A tryptophan in a proline-rich loop marks the binding site on this target, an HxlR family DNA-binding transcriptional regulator from Actinomycetes. The binder is a helical miniprotein of 74 residues. All structures and outcomes here are computed predictions, and none comes from an assay.

Target sequence: MNDTKIGHDQGPCPIGRAGSLLGERWVLLILRDAMLGLRRFDEFRGHLGIADNILAGRLRRMVEAGLLVKTPYQDGNRIREEYRLTEAGADLAPVLRALADWGHRHTGGAEEAAPMRAVHVDCGGDLRPDNQCTRCGAKVGREEEAWIRPWHSPAPVRLAAPTAAAARRESATGATVVGSG

Starting binder: SLLEELLKKEEEVLEKYKNKSAEEILKGFNELVEEVAKRAKEEGVEEALYEENVFVQRMGQPFYNLIQKKKKEE

The two are predicted to dock like this:
């Protein structure tokens, strides 16, 4: 029988594509830490306790996949590199929020800690999944969003801005586009 | 920088709070966050936000754990 079934090959599934990237151990946690402002290899290593060779491989994979970009910075007399979110990487923040909510409700621990909250920095109100503030009604942009993880820190942490300006600057200078596009 | 100093001395920093109440520990943590950001502001607003975030990411858990321990003792 030469009938090629594509049964379990359901064509290109976006969840499947995202999962092949995000499902490697540590990738979701590195992404979380980058959204919360960490940039440098030793910061990720120190916070996560991850082995050097594993961290290096994960960061390389995330750069190749377009979630992070390597950016030079001056460290004394040396030029070193740090990792900054791209727009695509920053766009995973709602996914991490949904995952945190699911984890809080379904993996135990709800009695031991309050859940993570996403809040409107200026007014302190909780954000709905669509980023509408429940206190003031504003639709809150990424630059006004902060996360509170009560098991980790008493202070809110503002989300890091992506470096989309660098990537989009090349695009924007090349075309008027399209916004149509 | 102040951030580097505090991270090098994590245990000493926490020791100053071992005999404080949960409320005092929380207040002290928030003050340290503000001091880190204020000192980094000499290098720009983006650097202040970055250093504040690094401090919270590295020191938040130890302070949270101490606060919870004190709440159980209270």
């Amino acid at each position: 029988m030469n009938d090629t079934k594509i049964g379990h090959d359901q064509g290109p599934c976006p969840i499947g594509r995202a999962g092949s990237l995000l499902g490697e151990r540590w990738v979701l946690l590195i992404l979380r830490d980058a959204m919360l402002g960490l940039r440098r290899f030793d910061e990720f290593r120190g916070h996560l306790g991850i082995a050097d060779n594993i961290l290096a491989g994960r960061l390389r994979r995330m750069v190749e996949a377009g979630l992070l970009v390597k950016t030079p910075y001056q460290d004394g007399n040396r030029i070193r590199e740090e990792y900054r979110l791209t727009e695509a990487g920053a766009d995973l923040a709602p996914v991490l929020r949904a995952l945190a909510d699911w984890g809080h409700r379904h993996t135990g621990g709800a009695e031991e800690a309050a859940p993570m909250r996403a809040v409107h920095v200026d007014c302190g109100g909780d954000l709905r999944p669509d980023n509408q503030c429940t206190r003031c009604g504003a639709k809150v942009g990424r630059e006004e969003e902060a996360w509170i993880r009560p098991w980790h820190s008493p202070a809110p942490v503002r989300l890091a801005a992506p470096t989309a300006a660098a990537a989009r600057r090349e695009s924007a200078t090349g075309a008027t586009v399209v916004g149509s596009g | 920088s102040l951030l580097e100093e505090l991270l090098k001395k994590e245990e000493e920093v926490l020791e100053k709070y071992k005999n404080k109440s949960a409320e005092e520990i929380l207040k002290g943590f928030n003050e340290l966050v503000e001091e880190v950001a204020k000192r980094a502001k000499e290098e720009g607003v983006e650097e202040a936000l970055y250093e504040e975030n690094v401090f919270v990411q590295r020191m938040g858990q130890p302070f949270y754990n101490l606060i919870q321990k004190k709440k159980k003792e209270e």

The binder's third helix makes most of the starting contacts, running from target R39 and R84 to the loop around target W151. Each variant is built on the baseline, the best design so far, and compared with it.

## Y50L+V54P

Is Y50L+V54P expected to bind less well than the baseline? Yes, weaker binding is predicted. Binder Y50 lies against target R39, R40 and E43, hydrogen bonding to R40 and E43, while binder V54 grazes the surface. The variant has no reliable placement. Leucine cannot make those bonds and proline can disrupt a helix, so either could be responsible.

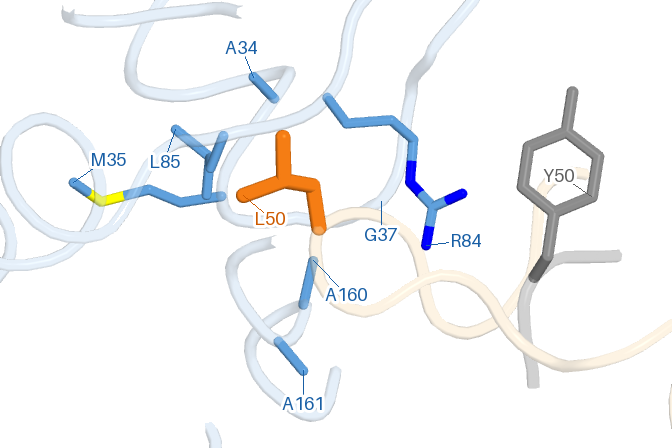
Y50L is overlaid on the earlier pose near target G37 and R84, with the old side chain gray, the new one orange and target residues blue. Each close-up shows one of several predicted models, with close polar atoms joined by dashes; the text follows the consensus of the predictions, so the two can differ.

## L49V

Does L49V weaken predicted binding? No, it looks unaffected. The shorter valine gives up leucine's contact with target R158, while binder Y50 picks up target G37. The lost contact seems dispensable, but the baseline stays as it is.

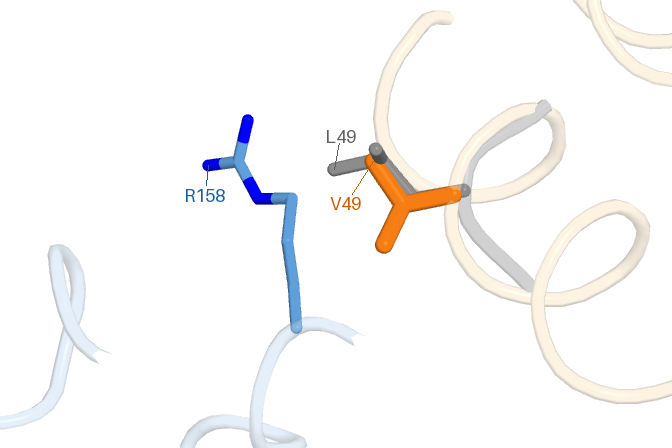
L49V is shown beside target R158.

## Y64F

How does Y64F look for binding? Poor; modelled binding deteriorates. Binder Y64 rests on target P150 and W151, and without its hydroxyl the binder's position becomes uncertain. That hydroxyl has no identified hydrogen bond to the target, so the contacts leave the loss unexplained.

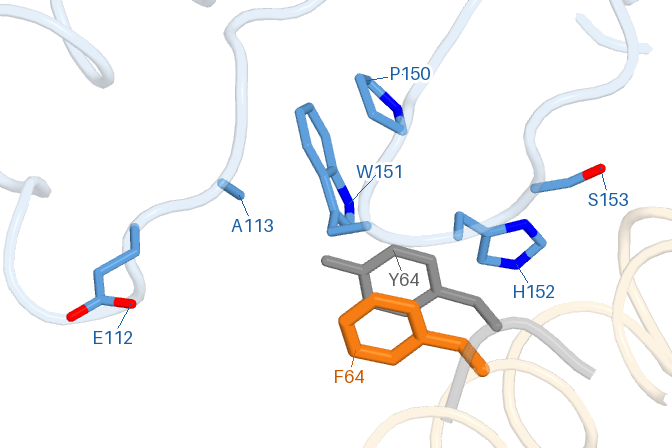
Y64F is shown near target P150 and W151.

## F29M+Y64W

Is F29M+Y64W predicted to bind less well than the baseline? Yes, weaker binding is expected. Binder F29 covers target P154 and A155, on the same loop that binder Y64 touches. Methionine removes a flat ring and tryptophan adds bulk, but with no dependable model of the complex, neither can be singled out.

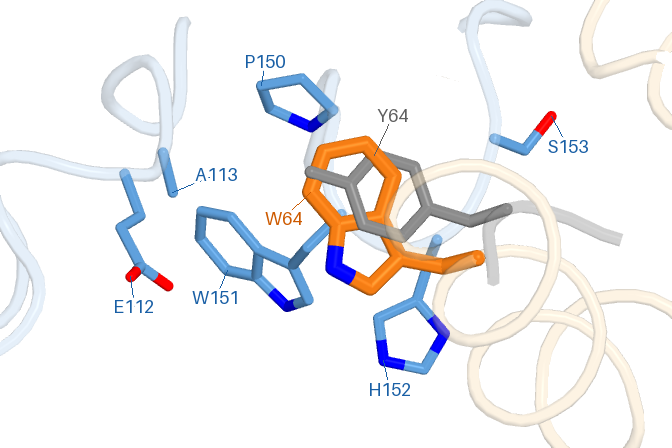
Y64W appears with target P150, W151 and H152.

## Y64Q

Does Y64Q weaken modelled binding? No, it is predicted to strengthen it. Glutamine leaves target W151, hydrogen bonds to the backbone of target P150, and nestles against P150, S153 and P154. A flexible amide seems to suit this loop's available backbone better than an aromatic ring does. Y64Q joins the baseline.

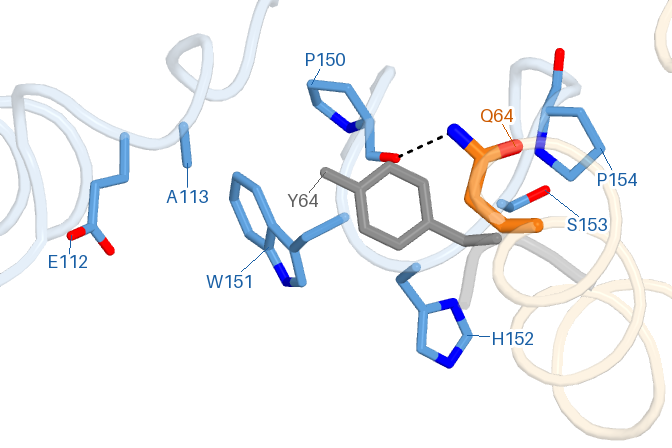
Y64Q is shown with the target loop from P150 to P154.

## G60F

How does G60F look for binding? Very poor; computed binding deteriorates sharply. Binder G60 just skims target H152, S153 and P154, and the variant finds no convincing fit. Glycine probably lets the helix approach the loop too closely to leave room for a ring.

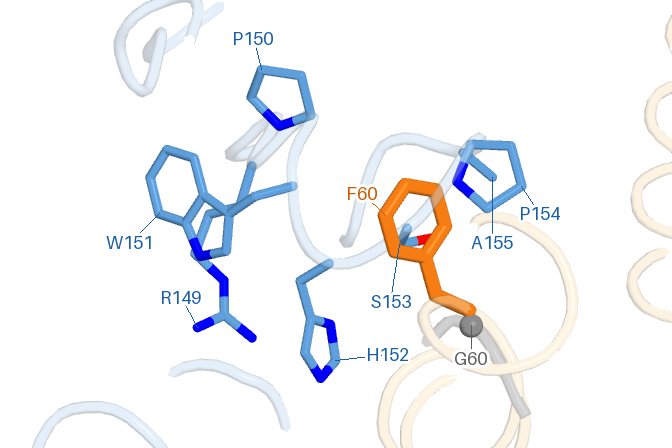
G60F is overlaid on the earlier pose beside target H152, S153 and P154.

## Q57M+R58M

Is weaker binding expected from Q57M+R58M? No; far better binding is predicted. Binder Q57 touches target L36 and L38 and hydrogen bonds to R149. Binder M57 loses that bond but keeps the leucines, adds target D33, and bonds through its backbone to target H47 and H152. Binder M58 reaches target G46 and H47, where arginine had no lasting contact. Added nonpolar packing plausibly helps, though neither change is tested alone. Both are carried forward.

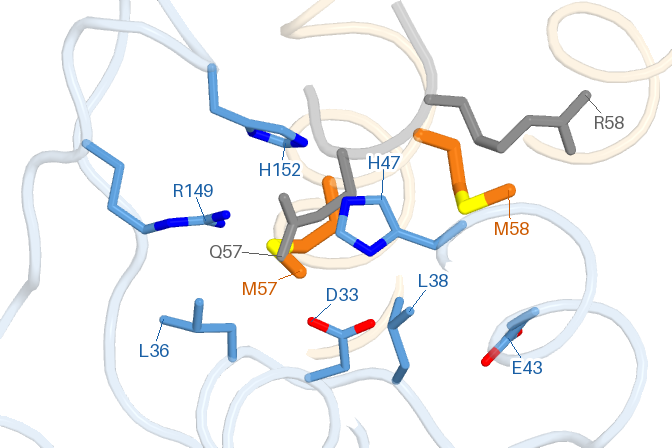
Q57M+R58M is shown among target D33, L36, L38 and H47.

## N53L

Does N53L weaken computed binding? Yes, the predicted loss is large. Binder N53 sits against target L36 and V157 and hydrogen bonds to the backbone of target R158. Leucine is similar in size but cannot supply that bond, which may be why the variant cannot be placed reliably.

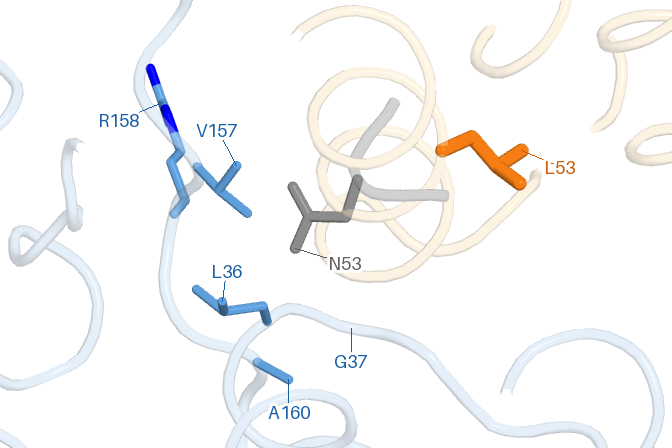
N53L is overlaid on the earlier pose near target L36, V157 and R158.

## E10K+L49Q

How does E10K+L49Q look for binding? Unremarkable, with predicted binding about the same. Binder position 10, in the first helix, does not engage the target with either charge, and binder Q49 leans on target R158 as leucine does. Neither change is kept from this variant.

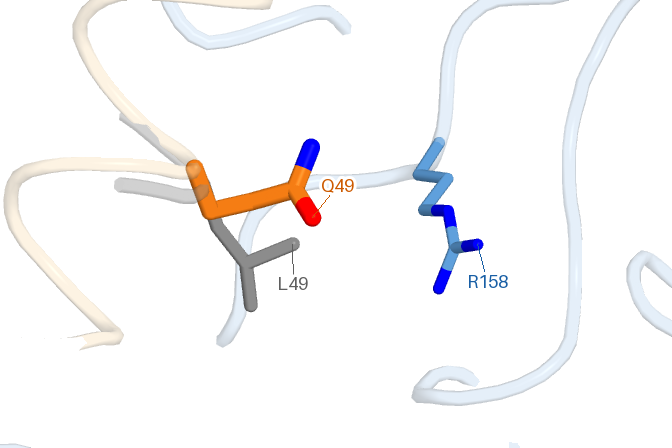
L49Q is shown beside target R158.

## F29Y+Q61E

Is F29Y+Q61E expected to bind less well than the baseline? Yes, far weaker binding is expected. Binder Y29 keeps target P154 and trades contact with A155 for a hydrogen bond to S153. Binder E61 retains glutamine's packing and backbone bond with target H152. These contacts hardly explain the drop, although partly burying a new charge or hydroxyl could be costly.

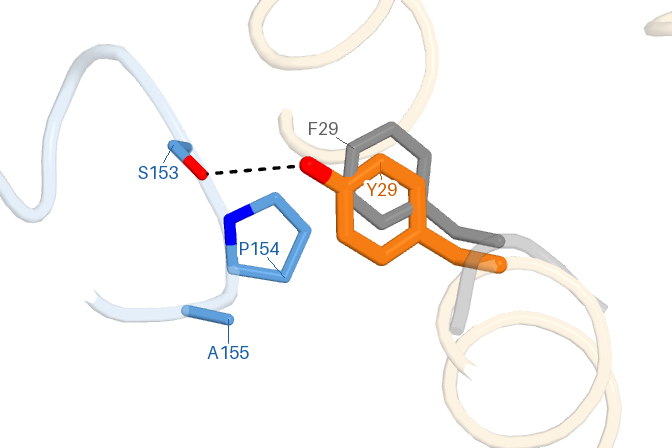
F29Y appears with target S153, P154 and A155.

## Y50N+Q61I

Is Y50N+Q61I predicted to weaken binding? Yes, modelled binding falls steeply, and no clear bound arrangement emerges. Asparagine probably lacks tyrosine's reach toward target R40 and E43, while branched isoleucine may disturb the backbone pairing with target H152.

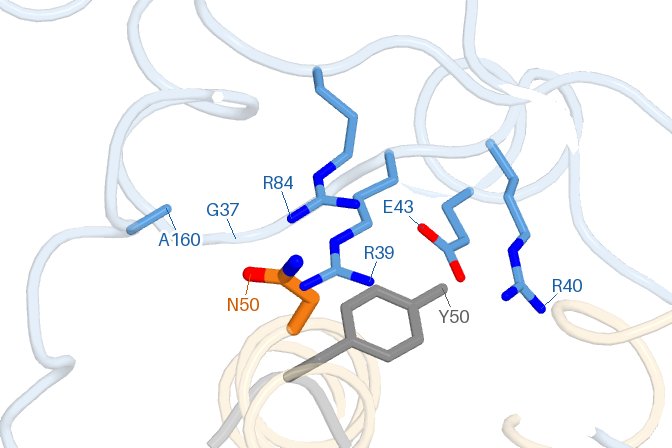
Y50N is overlaid on the earlier pose near target R39, R40 and E43.

## N30Y+V33M+L49Q+V56L

How does N30Y+V33M+L49Q+V56L look for binding? Promising: predicted binding improves. In the second helix, binder Y30 settles on target A155, which asparagine only brushed and binder F29 now releases, while binder M33 makes no lasting target contact. Binder Q49 adds a hydrogen bond to target R158, and binder L56 keeps valine's contact with target V157. Better coverage of this loop may explain the gain, but no single change earns the credit. All four enter the baseline.

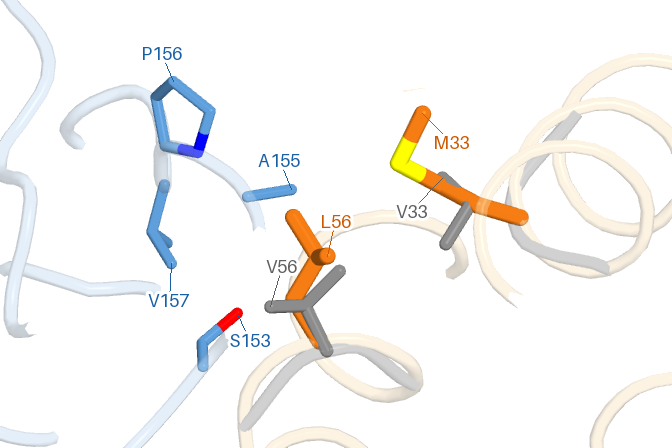
V33M+V56L is shown with target A155, P156 and V157.

## Y30N+Y50N+L56E+Q64H

Would Y30N+Y50N+L56E+Q64H be expected to bind less well? Yes, far weaker binding is predicted. Binder N30 lets go of target A155, binder N50 exchanges target R40 and E43 for a bond to the G37 backbone, and binder H64 shifts from target P150 to W151. New salt bridges form, including binder E56 to target R149, but apparently cannot offset the losses.

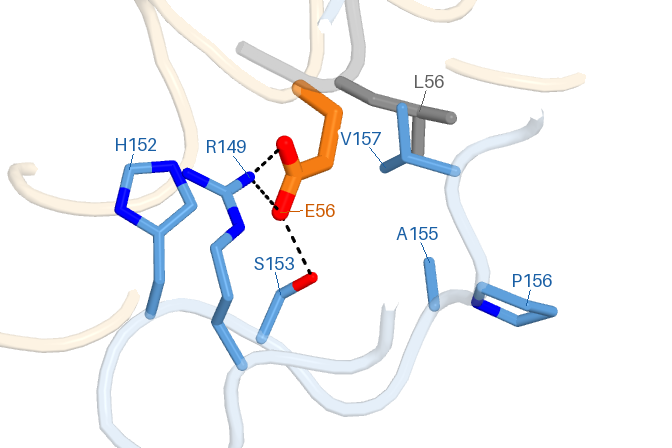
L56E is shown near target R149, S153 and V157.

## N53V

Does N53V weaken predicted binding? Yes, severely. In this baseline, binder N53 hydrogen bonds to the backbone of target L36 and R158. Valine, like leucine, leaves the binder without a trustworthy placement, which suggests that this spot needs the amide.

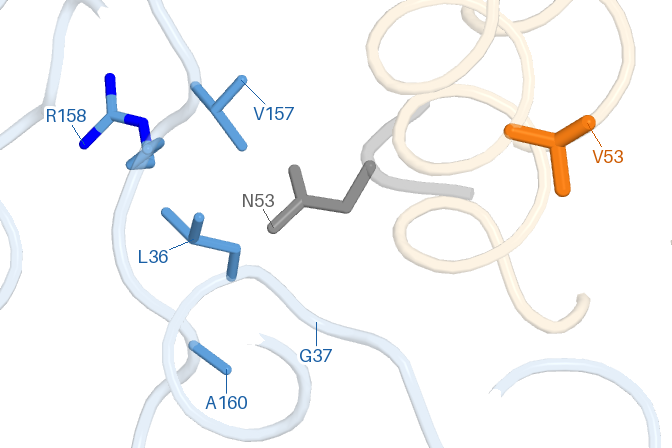
N53V is overlaid on the earlier pose beside target L36, G37 and R158.

## F29L+E46R+Q49R+Q61P

How does F29L+E46R+Q49R+Q61P look for binding? Poor; computed binding declines. Binder L29 still touches target P154, but E46R removes salt bridges to target R39 and R84, and Q49R puts a positive charge beside target R158. Binder P61 loses the backbone bond to target H152. Charge repulsion and the lost bonds are all plausible causes.

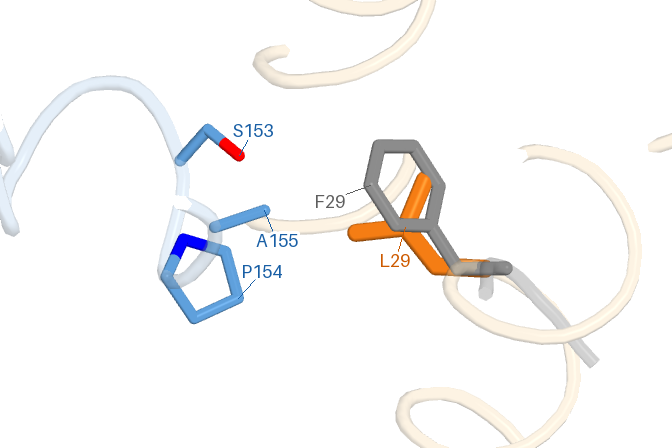
F29L appears beside target S153, P154 and A155.

## L56R

Is L56R expected to bind less well than the baseline? Yes, much weaker binding is predicted. Arginine keeps leucine's contact with target V157 and even adds a hydrogen bond to the backbone of target P156, so the contacts alone do not account for this. Confining a positive charge near target R149 may cost more than the bond repays.

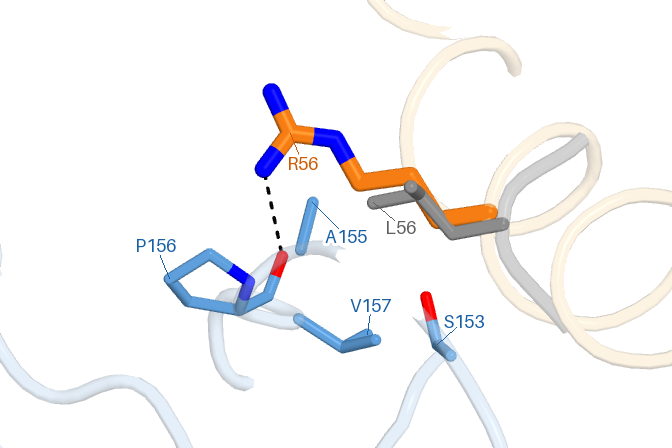
L56R is shown with target P156 and V157.

## N53E+V54F+M57Y+Q64E

Does N53E+V54F+M57Y+Q64E weaken modelled binding? Yes, predicted binding is far weaker, with no credible bound structure. Binder N53 and Q64, which bond to the target backbone, become carboxylates that cannot donate hydrogen bonds. The new rings may also crowd target E43, L36 and L38. These effects cannot be separated.

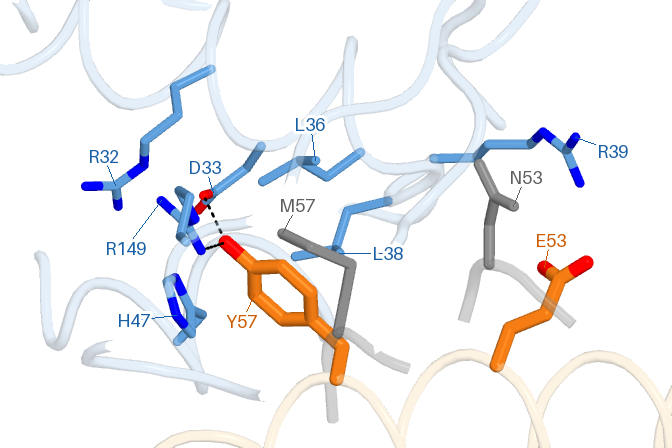
N53E+M57Y is shown among target D33, L36, L38 and R149.

## The resulting design

The best design overall carries N30Y+V33M+L49Q+V56L+Q57M+R58M+Y64Q. It is predicted to bind far better than the starting binder, and its interface is modelled with confidence.

Final binder: SLLEELLKKEEEVLEKYKNKSAEEILKGFYELMEEVAKRAKEEGVEEAQYEENVFLMMMGQPFQNLIQKKKKEE

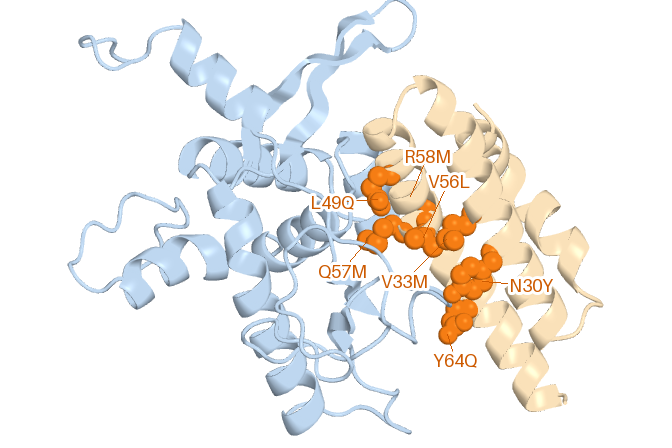
The whole final complex shows the target in pale blue and the binder in pale orange, with side chains that differ from the start as orange spheres.

The predictions favor a third helix that offers neutral amides to the target's backbone: binder N53 for target L36 and R158, and binder Q64 for target P150. Binder Q61 pairs backbone to backbone with target H152. At the charged patch, they favor keeping acidic binder E46 by target R39 and R84, and binder Y50 with its ring and hydroxyl at target R40 and E43.

Around these, the favored packing comes from binder M57 on target L36 and L38, binder M58 on target H47, binder L56 on target V157, and binder F29 and Y30 on target P154 and A155, though the new side chains among these were introduced only in groups. Binder position 49 tolerates several uncharged residues.

The predictions argue against bulk at binder position 60, nonpolar replacements at 53, aromatic rings at 64 and charge at 56. Less directly, they discourage shortening binder Y50, replacing binder Q61, putting proline in the third helix, or facing the target's arginines with more positive charge.